# Tuning a minibinder against a Methylocystis PilT-like protein

Target, the PilT-like protein from Methylocystis: MTAEPFKRMPYETLPVEGGRAYFDSNSVIYFIEANPAFYSKISSLWYALIEQNTSFVTSEFCVAECFYGAFRRQSQVLENGYDRLFFEERSFDIRPVDLETLIGAARLGADLGLRLIDAVHFRTALTAQCDIFVTNDRRFRSGHGLRVVQIAEL

Starting design: MSELEKALRRIEKYLRFFDFFGDGPERKAVMRRLLREVLEYSDDHPELRRIVREALEVVDGPPGMSPAEEAARLKALLAKIAEEIRKILQ

Modelled complex:
């Protein structure tokens, strides 16, 4: 039986108060689906970010990836969850993925050795001036003023 | 930005995610911390103080209230607190 009901996030993981945090689709999916391996870590991170008055940022592509998963599974529950999270509650600053973003992502991905899809997330976070990039994909590395927070290491 | 305004923004963010968080000691700790902060900055606002004190009693879990009932009551009280702070800040 554990005596620790919860754990505060390390200070160096969090942005400064009032900062901006970008979330890739897997981090949102793990939260909504209550993934047994990662939900508790993501929940604790989100509480800590809310306490720091952090702006939650994602992209139109993340929204598409979430709904694609729900549609593939034919899950009305997941569809309703994403609709509520993204649109009814307006929980995220959802950044557009326009042609300028796609071209910038292509350049960034080529330079950093990222897949184009991953570079769209990273470029969107940079353009949105995010301080941290929350992911479970180890191919992302901190750089360009954007600190990568790995969910698995929380 | 005033401390009350900062607290309002935190409450608004928490409300947006409220139904996606679980019931448990972490939520109680976060909410107790937030509510005590609002109480600290509400000396001149007796209606706000009254609502915040009521919310703190719910967080402490009065006998006979289920976790689901506590969550629903807390969510409603947080919404009232946010509304009251908005009135103060206008």
């Amino acid at each position: 039986m554990t005596a620790e009901p919860f754990k505060r996030m390390p200070y160096e993981t969090l942005p400064v108060e009032g900062g901006r945090a970008y979330f890739d689709s897997n981090s949102v999916i793990y939260f909504i689906e209550a993934n047994p391996a990662f939900y508790s870590k993501i929940s604790s991170l989100w509480y800590a970010l809310i306490e720091q008055n952090t702006s939650f940022v994602t992209s139109e592509f993340c929204v598409a990836e979430c709904f694609y998963g729900a549609f593939r599974r034919q899950s009305q529950v997941l569809e309703n969850g994403y609709d509520r999270l993204f649109f009814e509650e307006r929980s995220f600053d959802i950044r557009p993925v326009d042609l300028e973003t796609l071209i910038g992502a292509a350049r960034l991905g080529a330079d950093l050795g990222l897949r184009l899809i991953d570079a769209v997330h990273f470029r969107t976070a940079l353009t949105a001036q995010c301080d941290i990039f929350v992911t479970n994909d180890r191919r992302f590395r901190s750089g360009h003023g954007l600190r990568v927070v790995q969910i698995a290491e929380l | 930005m005033s401390e009350l305004e900062k607290a309002l923004r935190r409450i608004e963010k928490y409300l947006r995610f409220f139904d996606f968080f679980g019931d448990g000691p972490e939520r109680k700790a976060v909410m107790r911390r937030l509510l005590r902060e609002v109480l600290e900055y509400s000396d001149d606002h007796p209606e706000l103080r009254r609502i915040v004190r009521e919310a703190l009693e719910v967080v402490d879990g009065p006998p006979g209230m289920s976790p689901a009932e506590e969550a629903a009551r807390l969510k409603a009280l947080l919404a009232k607190i946010a509304e009251e702070i908005r009135k103060i800040l206008q």

All structures and binding effects here are computed estimates that have not been tested in the lab.

## The binder's first two helices

Trial 1 made E26V, and this binder was predicted to engage the target less tightly than the starting design. Glu26, in binder helix 2, had rested against target Phe6, Ser44 and Tyr47 and hydrogen-bonded to Ser44. Valine kept only Tyr47. Being short and unable to hydrogen-bond through its side chain, it likely suited this partly polar patch poorly.

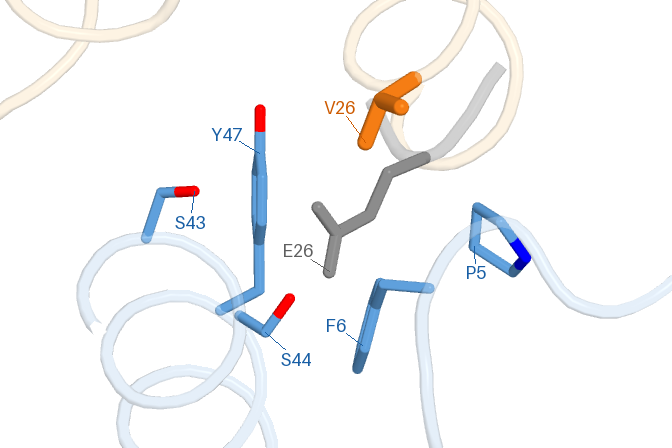
E26V beside target Phe6, Ser44 and Tyr47, with the old side chain in gray, the new one in orange and target residues in blue. In every panel, a dashed line is a polar contact in that particular model; the text follows the consensus of the predictions, so the two can differ.

Trial 2 combined F20M and R27E, which probably left the binder holding far less tightly, according to the prediction. Phe20, in binder helix 1, had sat among target Phe31, Ile32, Arg84 and Leu85, while Arg27 in helix 2 only grazed target Tyr47. The variant could not be placed reliably on the target. Losing the well-surrounded ring was the likelier cause, though the two mutations were not separated.

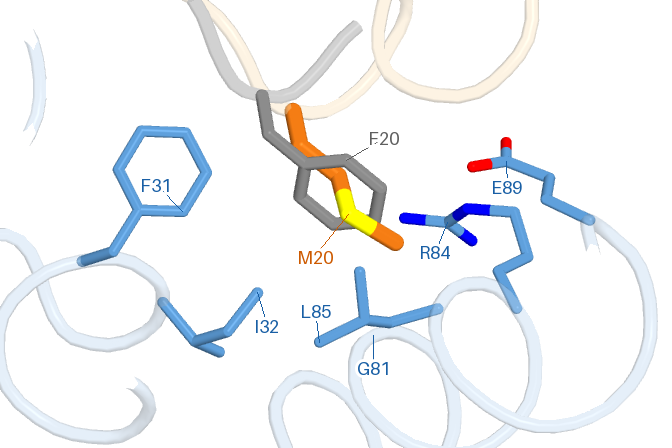
F20M among target Phe31, Ile32, Arg84 and Leu85.

Trial 3 made K13Q, and in silico its affinity improved over the starting design. Lys13, in binder helix 1, had leaned on target Ile50, Asn53 and Thr54. Glutamine kept Ile50 and formed a hydrogen bond to the backbone of Thr54. A neutral amide that could pair with the backbone apparently fitted better than a long, charged side chain. This variant became the current lead.

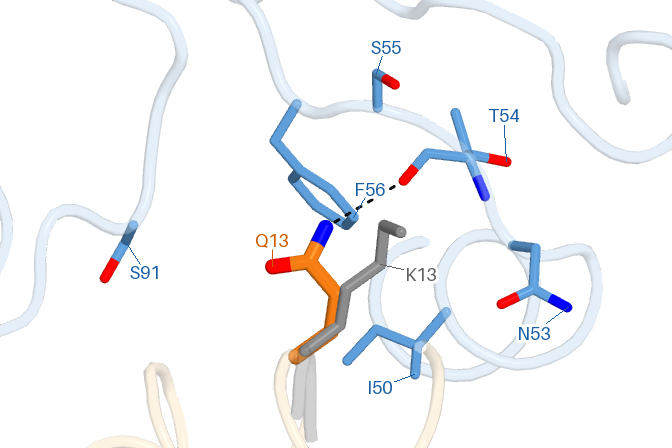
K13Q near target Ile50, Asn53 and Thr54.

## The aromatic cluster and its neighbors

Trial 4 brought L15F, F21V and R33M, and the binder was expected to engage far less tightly than the current lead. Phe21, in the binder's loop after helix 1, had nestled against target Phe31, Trp46, Tyr47 and Ile50, whereas valine found no lasting contact. Arg33, in helix 2, had formed a salt bridge with target Glu51, but with the binder now in a different pose, methionine lay against target Tyr39 and Ser40. Binder position 15 only brushed the target either way. Losing both the ring and the salt bridge plausibly unseated the binder, but the blame could not be divided.

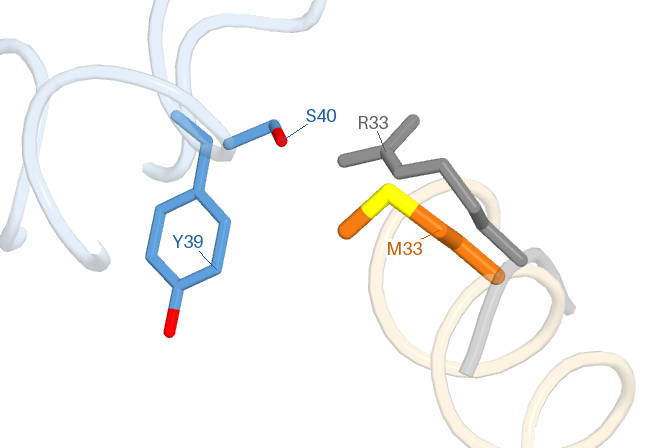
R33M near target Tyr39 and Ser40, with the old binder laid onto the new pose.

Trial 5 combined F17L, A29W and R33L, and modeled binding was far weaker. Phe17, in binder helix 1, had filled a largely hydrophobic pocket lined by target Phe31, Trp46, Phe56, Leu85, Ser91 and Phe92. Leucine may have been too small for it. However, the variant also gave up Arg33's bridging charge and put a bulky tryptophan where binder Ala29 had just reached target Pro5. No trustworthy pose emerged to distinguish these effects.

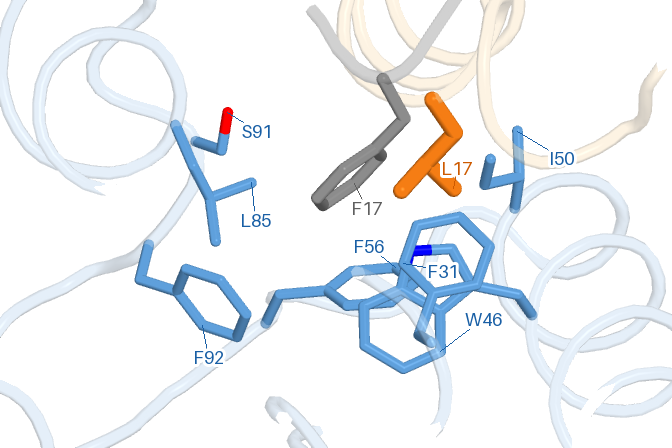
F17L among target Trp46, Phe56, Leu85 and Phe92, with the variant laid onto the earlier design's pose.

Trial 6 made K6Q, F17Y and R36E, and computed affinity fell far below the current lead's, with no dependable pose. Binder Lys6 had only skimmed target Glu17 and Asn53, and binder Arg36 had no consistent partner. That pointed toward Tyr17, whose extra hydroxyl could be costly to bury in a greasy pocket, although the two charge changes might have contributed.

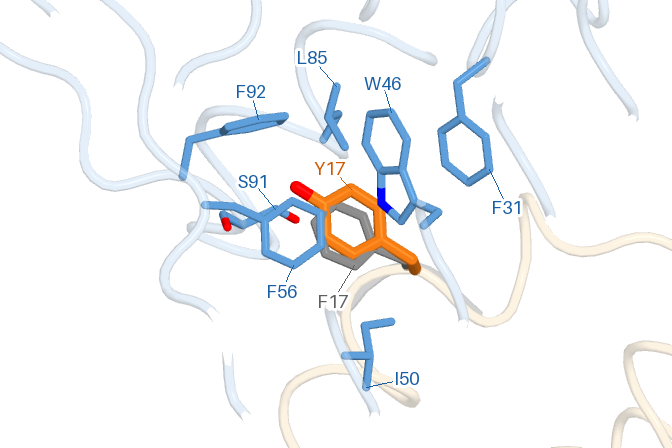
F17Y among target Phe31, Trp46, Phe56 and Phe92, with the variant laid onto the earlier design's pose.

Trial 7 introduced Q13G, E26K and R36D, and the binder was predicted to engage less tightly than the current lead. Glycine at binder position 13 lost the hydrogen bond to target Thr54 and scarcely reached Ile50, and glycine also tends to loosen helices. Binder Lys26 kept target Ser44 and Tyr47 and added a hydrogen bond to the Ser40 backbone, but lost Phe6, as valine had. Position 36 still had no regular contact. Changes at both 13 and 26 could explain the decline.

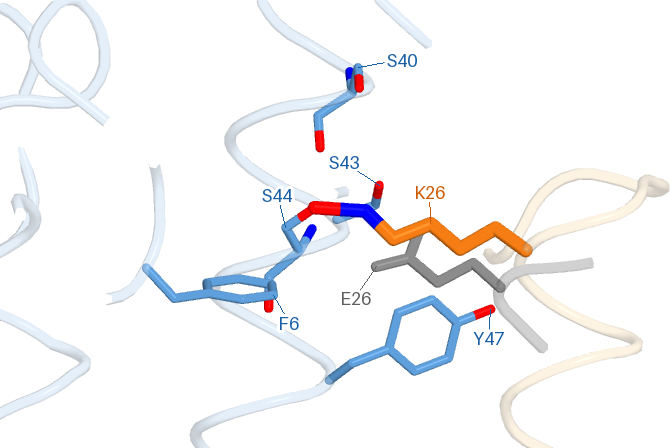
E26K near target Phe6, Ser40, Ser44 and Tyr47.

Trial 8 combined Y14A, F21Y and E26V, which in the model left binding far weaker and the pose unresolved. Tyr14, in binder helix 1, had covered target Tyr47 and Ile50, a job for which alanine offers little surface. Binder Tyr21 added a hydroxyl where phenylalanine had met mostly hydrophobic neighbors. Since E26V alone had caused a smaller decline, the other mutations likely added to the damage.

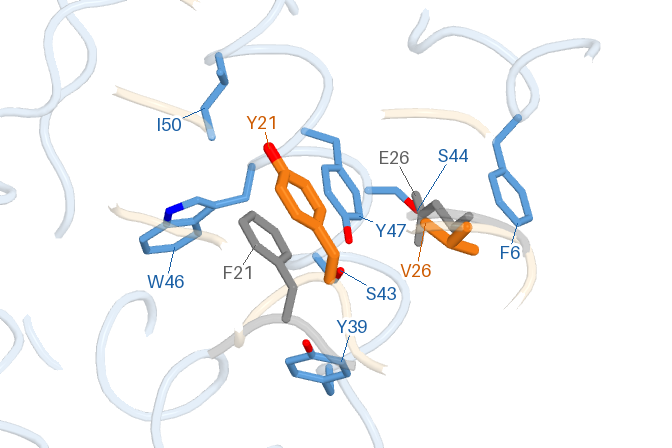
F21Y and E26V near target Ser44, Trp46, Tyr47 and Ile50, with the variant laid onto the earlier design's pose.

Trial 9 made F17R, R33F and R36A, and in silico affinity declined sharply, again without a credible pose. Arginine at binder position 17 would put a charge into the pocket formed by target Trp46, Phe56 and Phe92, and phenylalanine at 33 could not form the salt bridge to target Glu51. Arg36 had no stable contact to lose. The buried charge seemed the strongest suspect, though it was not tested alone.

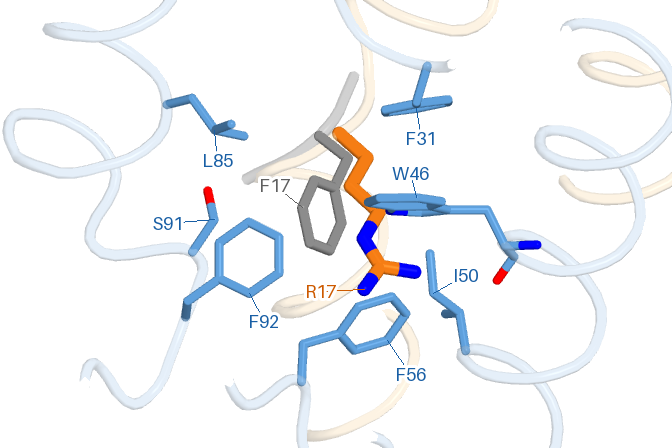
F17R among target Trp46, Phe56, Leu85 and Phe92, with the variant laid onto the earlier design's pose.

## The end of helix 1 and the loop

Trial 10 made R16K, and the binder was expected to engage about as tightly as the current lead. Lysine at this helix 1 position touched target Glu89 and Ser91, just as arginine had, so either long, positive side chain seemed adequate. The lead stayed unchanged.

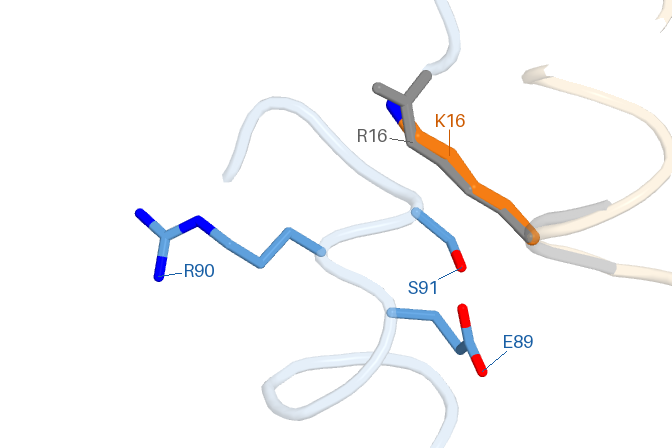
R16K beside target Glu89 and Ser91.

Trial 11 made F20L, which on its own left predicted binding far weaker. Binder Phe20 had contacted target Phe31, Ile32, Gly81, Arg84 and Leu85, while its backbone hydrogen-bonded to Tyr39. With leucine, no convincing complex formed. Together with the earlier methionine variant, this suggested that hydrophobicity was not enough and that the site needed the ring's broad, flat shape.

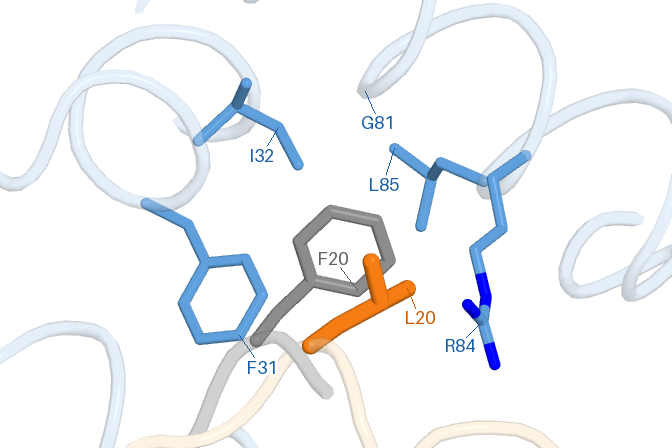
F20L among target Phe31, Ile32, Gly81, Arg84 and Leu85.

Trial 12 combined R16K, G22K and K28R, and computed affinity improved over the current lead. Gly22, in the binder's loop, had hydrogen-bonded to target Tyr39 through its backbone. Lysine kept that bond and also lay against the tyrosine. Binder Lys16 touched target Ser91 but no longer Glu89, and position 28 had no persistent contact before or after. Nearby, binder Glu26 gained a hydrogen bond to target Ser43 while losing some packing against Ser44, and Phe20 lost its backbone bond to Tyr39. Because R16K alone had been neutral, the added surface at 22 was a plausible, unproven explanation. All three mutations were carried forward.

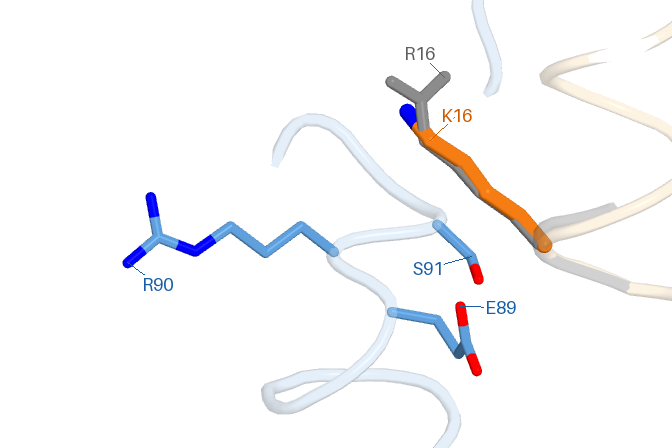
R16K near target Glu89, Arg90 and Ser91.

Trial 13 made D19P, and the binder was modeled as engaging less tightly than the current lead. Asp19, late in binder helix 1, had formed a salt bridge with target Arg84. Proline still touched Arg84 but could not pair with its charge, and it may also have strained the helix next to Phe20.

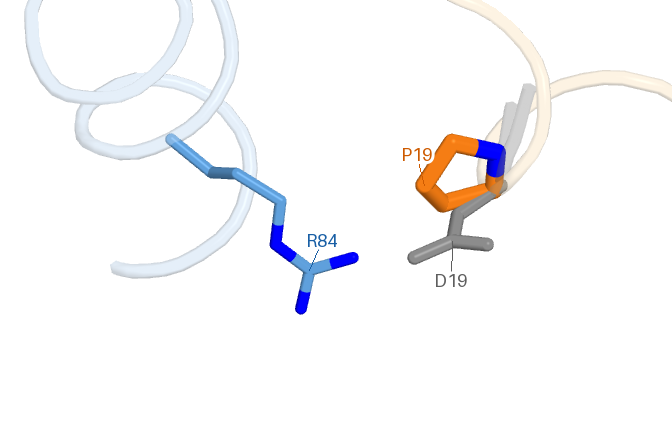
D19P beside target Arg84.

## Around target Ile50 and Glu51

Trial 14 made R10K, which probably left binding about as tight, going by the prediction. Arg10, in binder helix 1, had formed a salt bridge with target Glu17, touched Ile50 and Glu51, and hydrogen-bonded to the Glu51 backbone. Lysine bridged to Glu51 instead and touched Asn53. Trading one acidic partner for another apparently balanced out, and the lead kept Arg10.

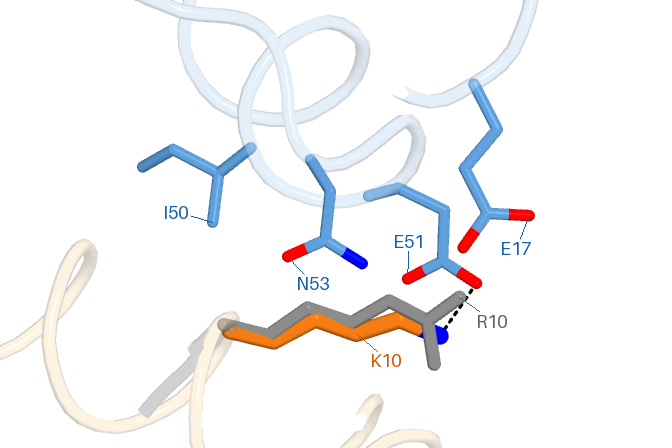
R10K near target Glu17, Ile50, Glu51 and Asn53.

Trial 15 paired Y14M with I85M, and in silico affinity improved over the current lead. Binder Met14 kept target Tyr47 but gave up tyrosine's contact with Ile50, while position 85, in binder helix 4, had no sustained target contact in either form. Elsewhere, binder Lys6 and Arg10 gained contacts with target Asn53, and Phe21 with Ser43. Flexible methionine may have let helix 1 settle better, but the contacts did not clearly explain the gain or assign it to either mutation. Both were carried forward.

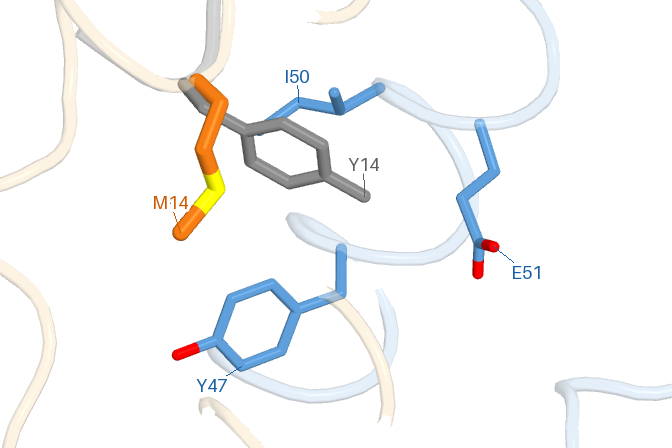
Y14M near target Tyr47, Ile50 and Glu51.

Trial 16 made R33E, and the binder was predicted to engage less tightly than the current lead. Binder Arg33 had formed a salt bridge with target Glu51 despite lying close to the like-charged target Arg8. Glutamate formed no bridge to Arg8 and put a negative charge near Glu51, likely turning attraction into repulsion.

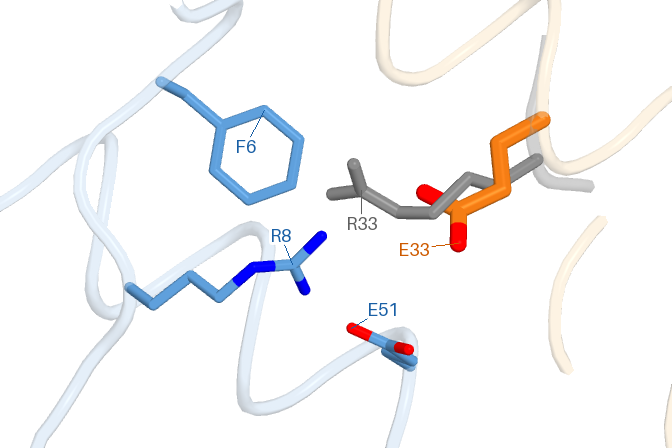
R33E near target Arg8 and Glu51.

## What this target wants from a binder

The best design came from trial 15 and carried K13Q, Y14M, R16K, G22K, K28R and I85M. It was predicted to bind far better than the starting design, with a confidently modeled interface.

Final sequence: MSELEKALRRIEQMLKFFDFFKDGPERRAVMRRLLREVLEYSDDHPELRRIVREALEVVDGPPGMSPAEEAARLKALLAKIAEEMRKILQ

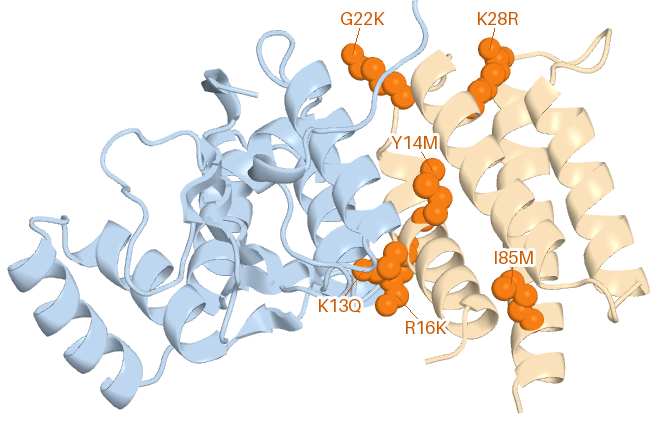
The whole final complex, with the target in pale blue, the binder in pale orange and the side chains that differ from the start as orange spheres.

Above all, the predictions favored three binder phenylalanines against the target's hydrophobic surface: Phe17 by Trp46, Phe56 and Phe92, Phe20 by Phe31, Ile32 and Leu85, and Phe21 by Trp46, Tyr47 and Ile50. Every variant that replaced one fared far worse, although only position 20 was tested alone.

Around that core, they favored binder Gln13 for the backbone of target Thr54, Glu26 for target Ser43 and Ser44, Asp19 opposite target Arg84, and Arg33 opposite target Glu51. Arginine and lysine served about equally at binder positions 10 and 16. Met14 against target Tyr47 and Lys22 against target Tyr39 belonged to improved variants, but neither earned individual credit.

The predictions argued against smaller, hydroxyl-bearing or charged replacements in the phenylalanine cluster, and against valine at binder position 26, proline at 19 and a negative charge at 33.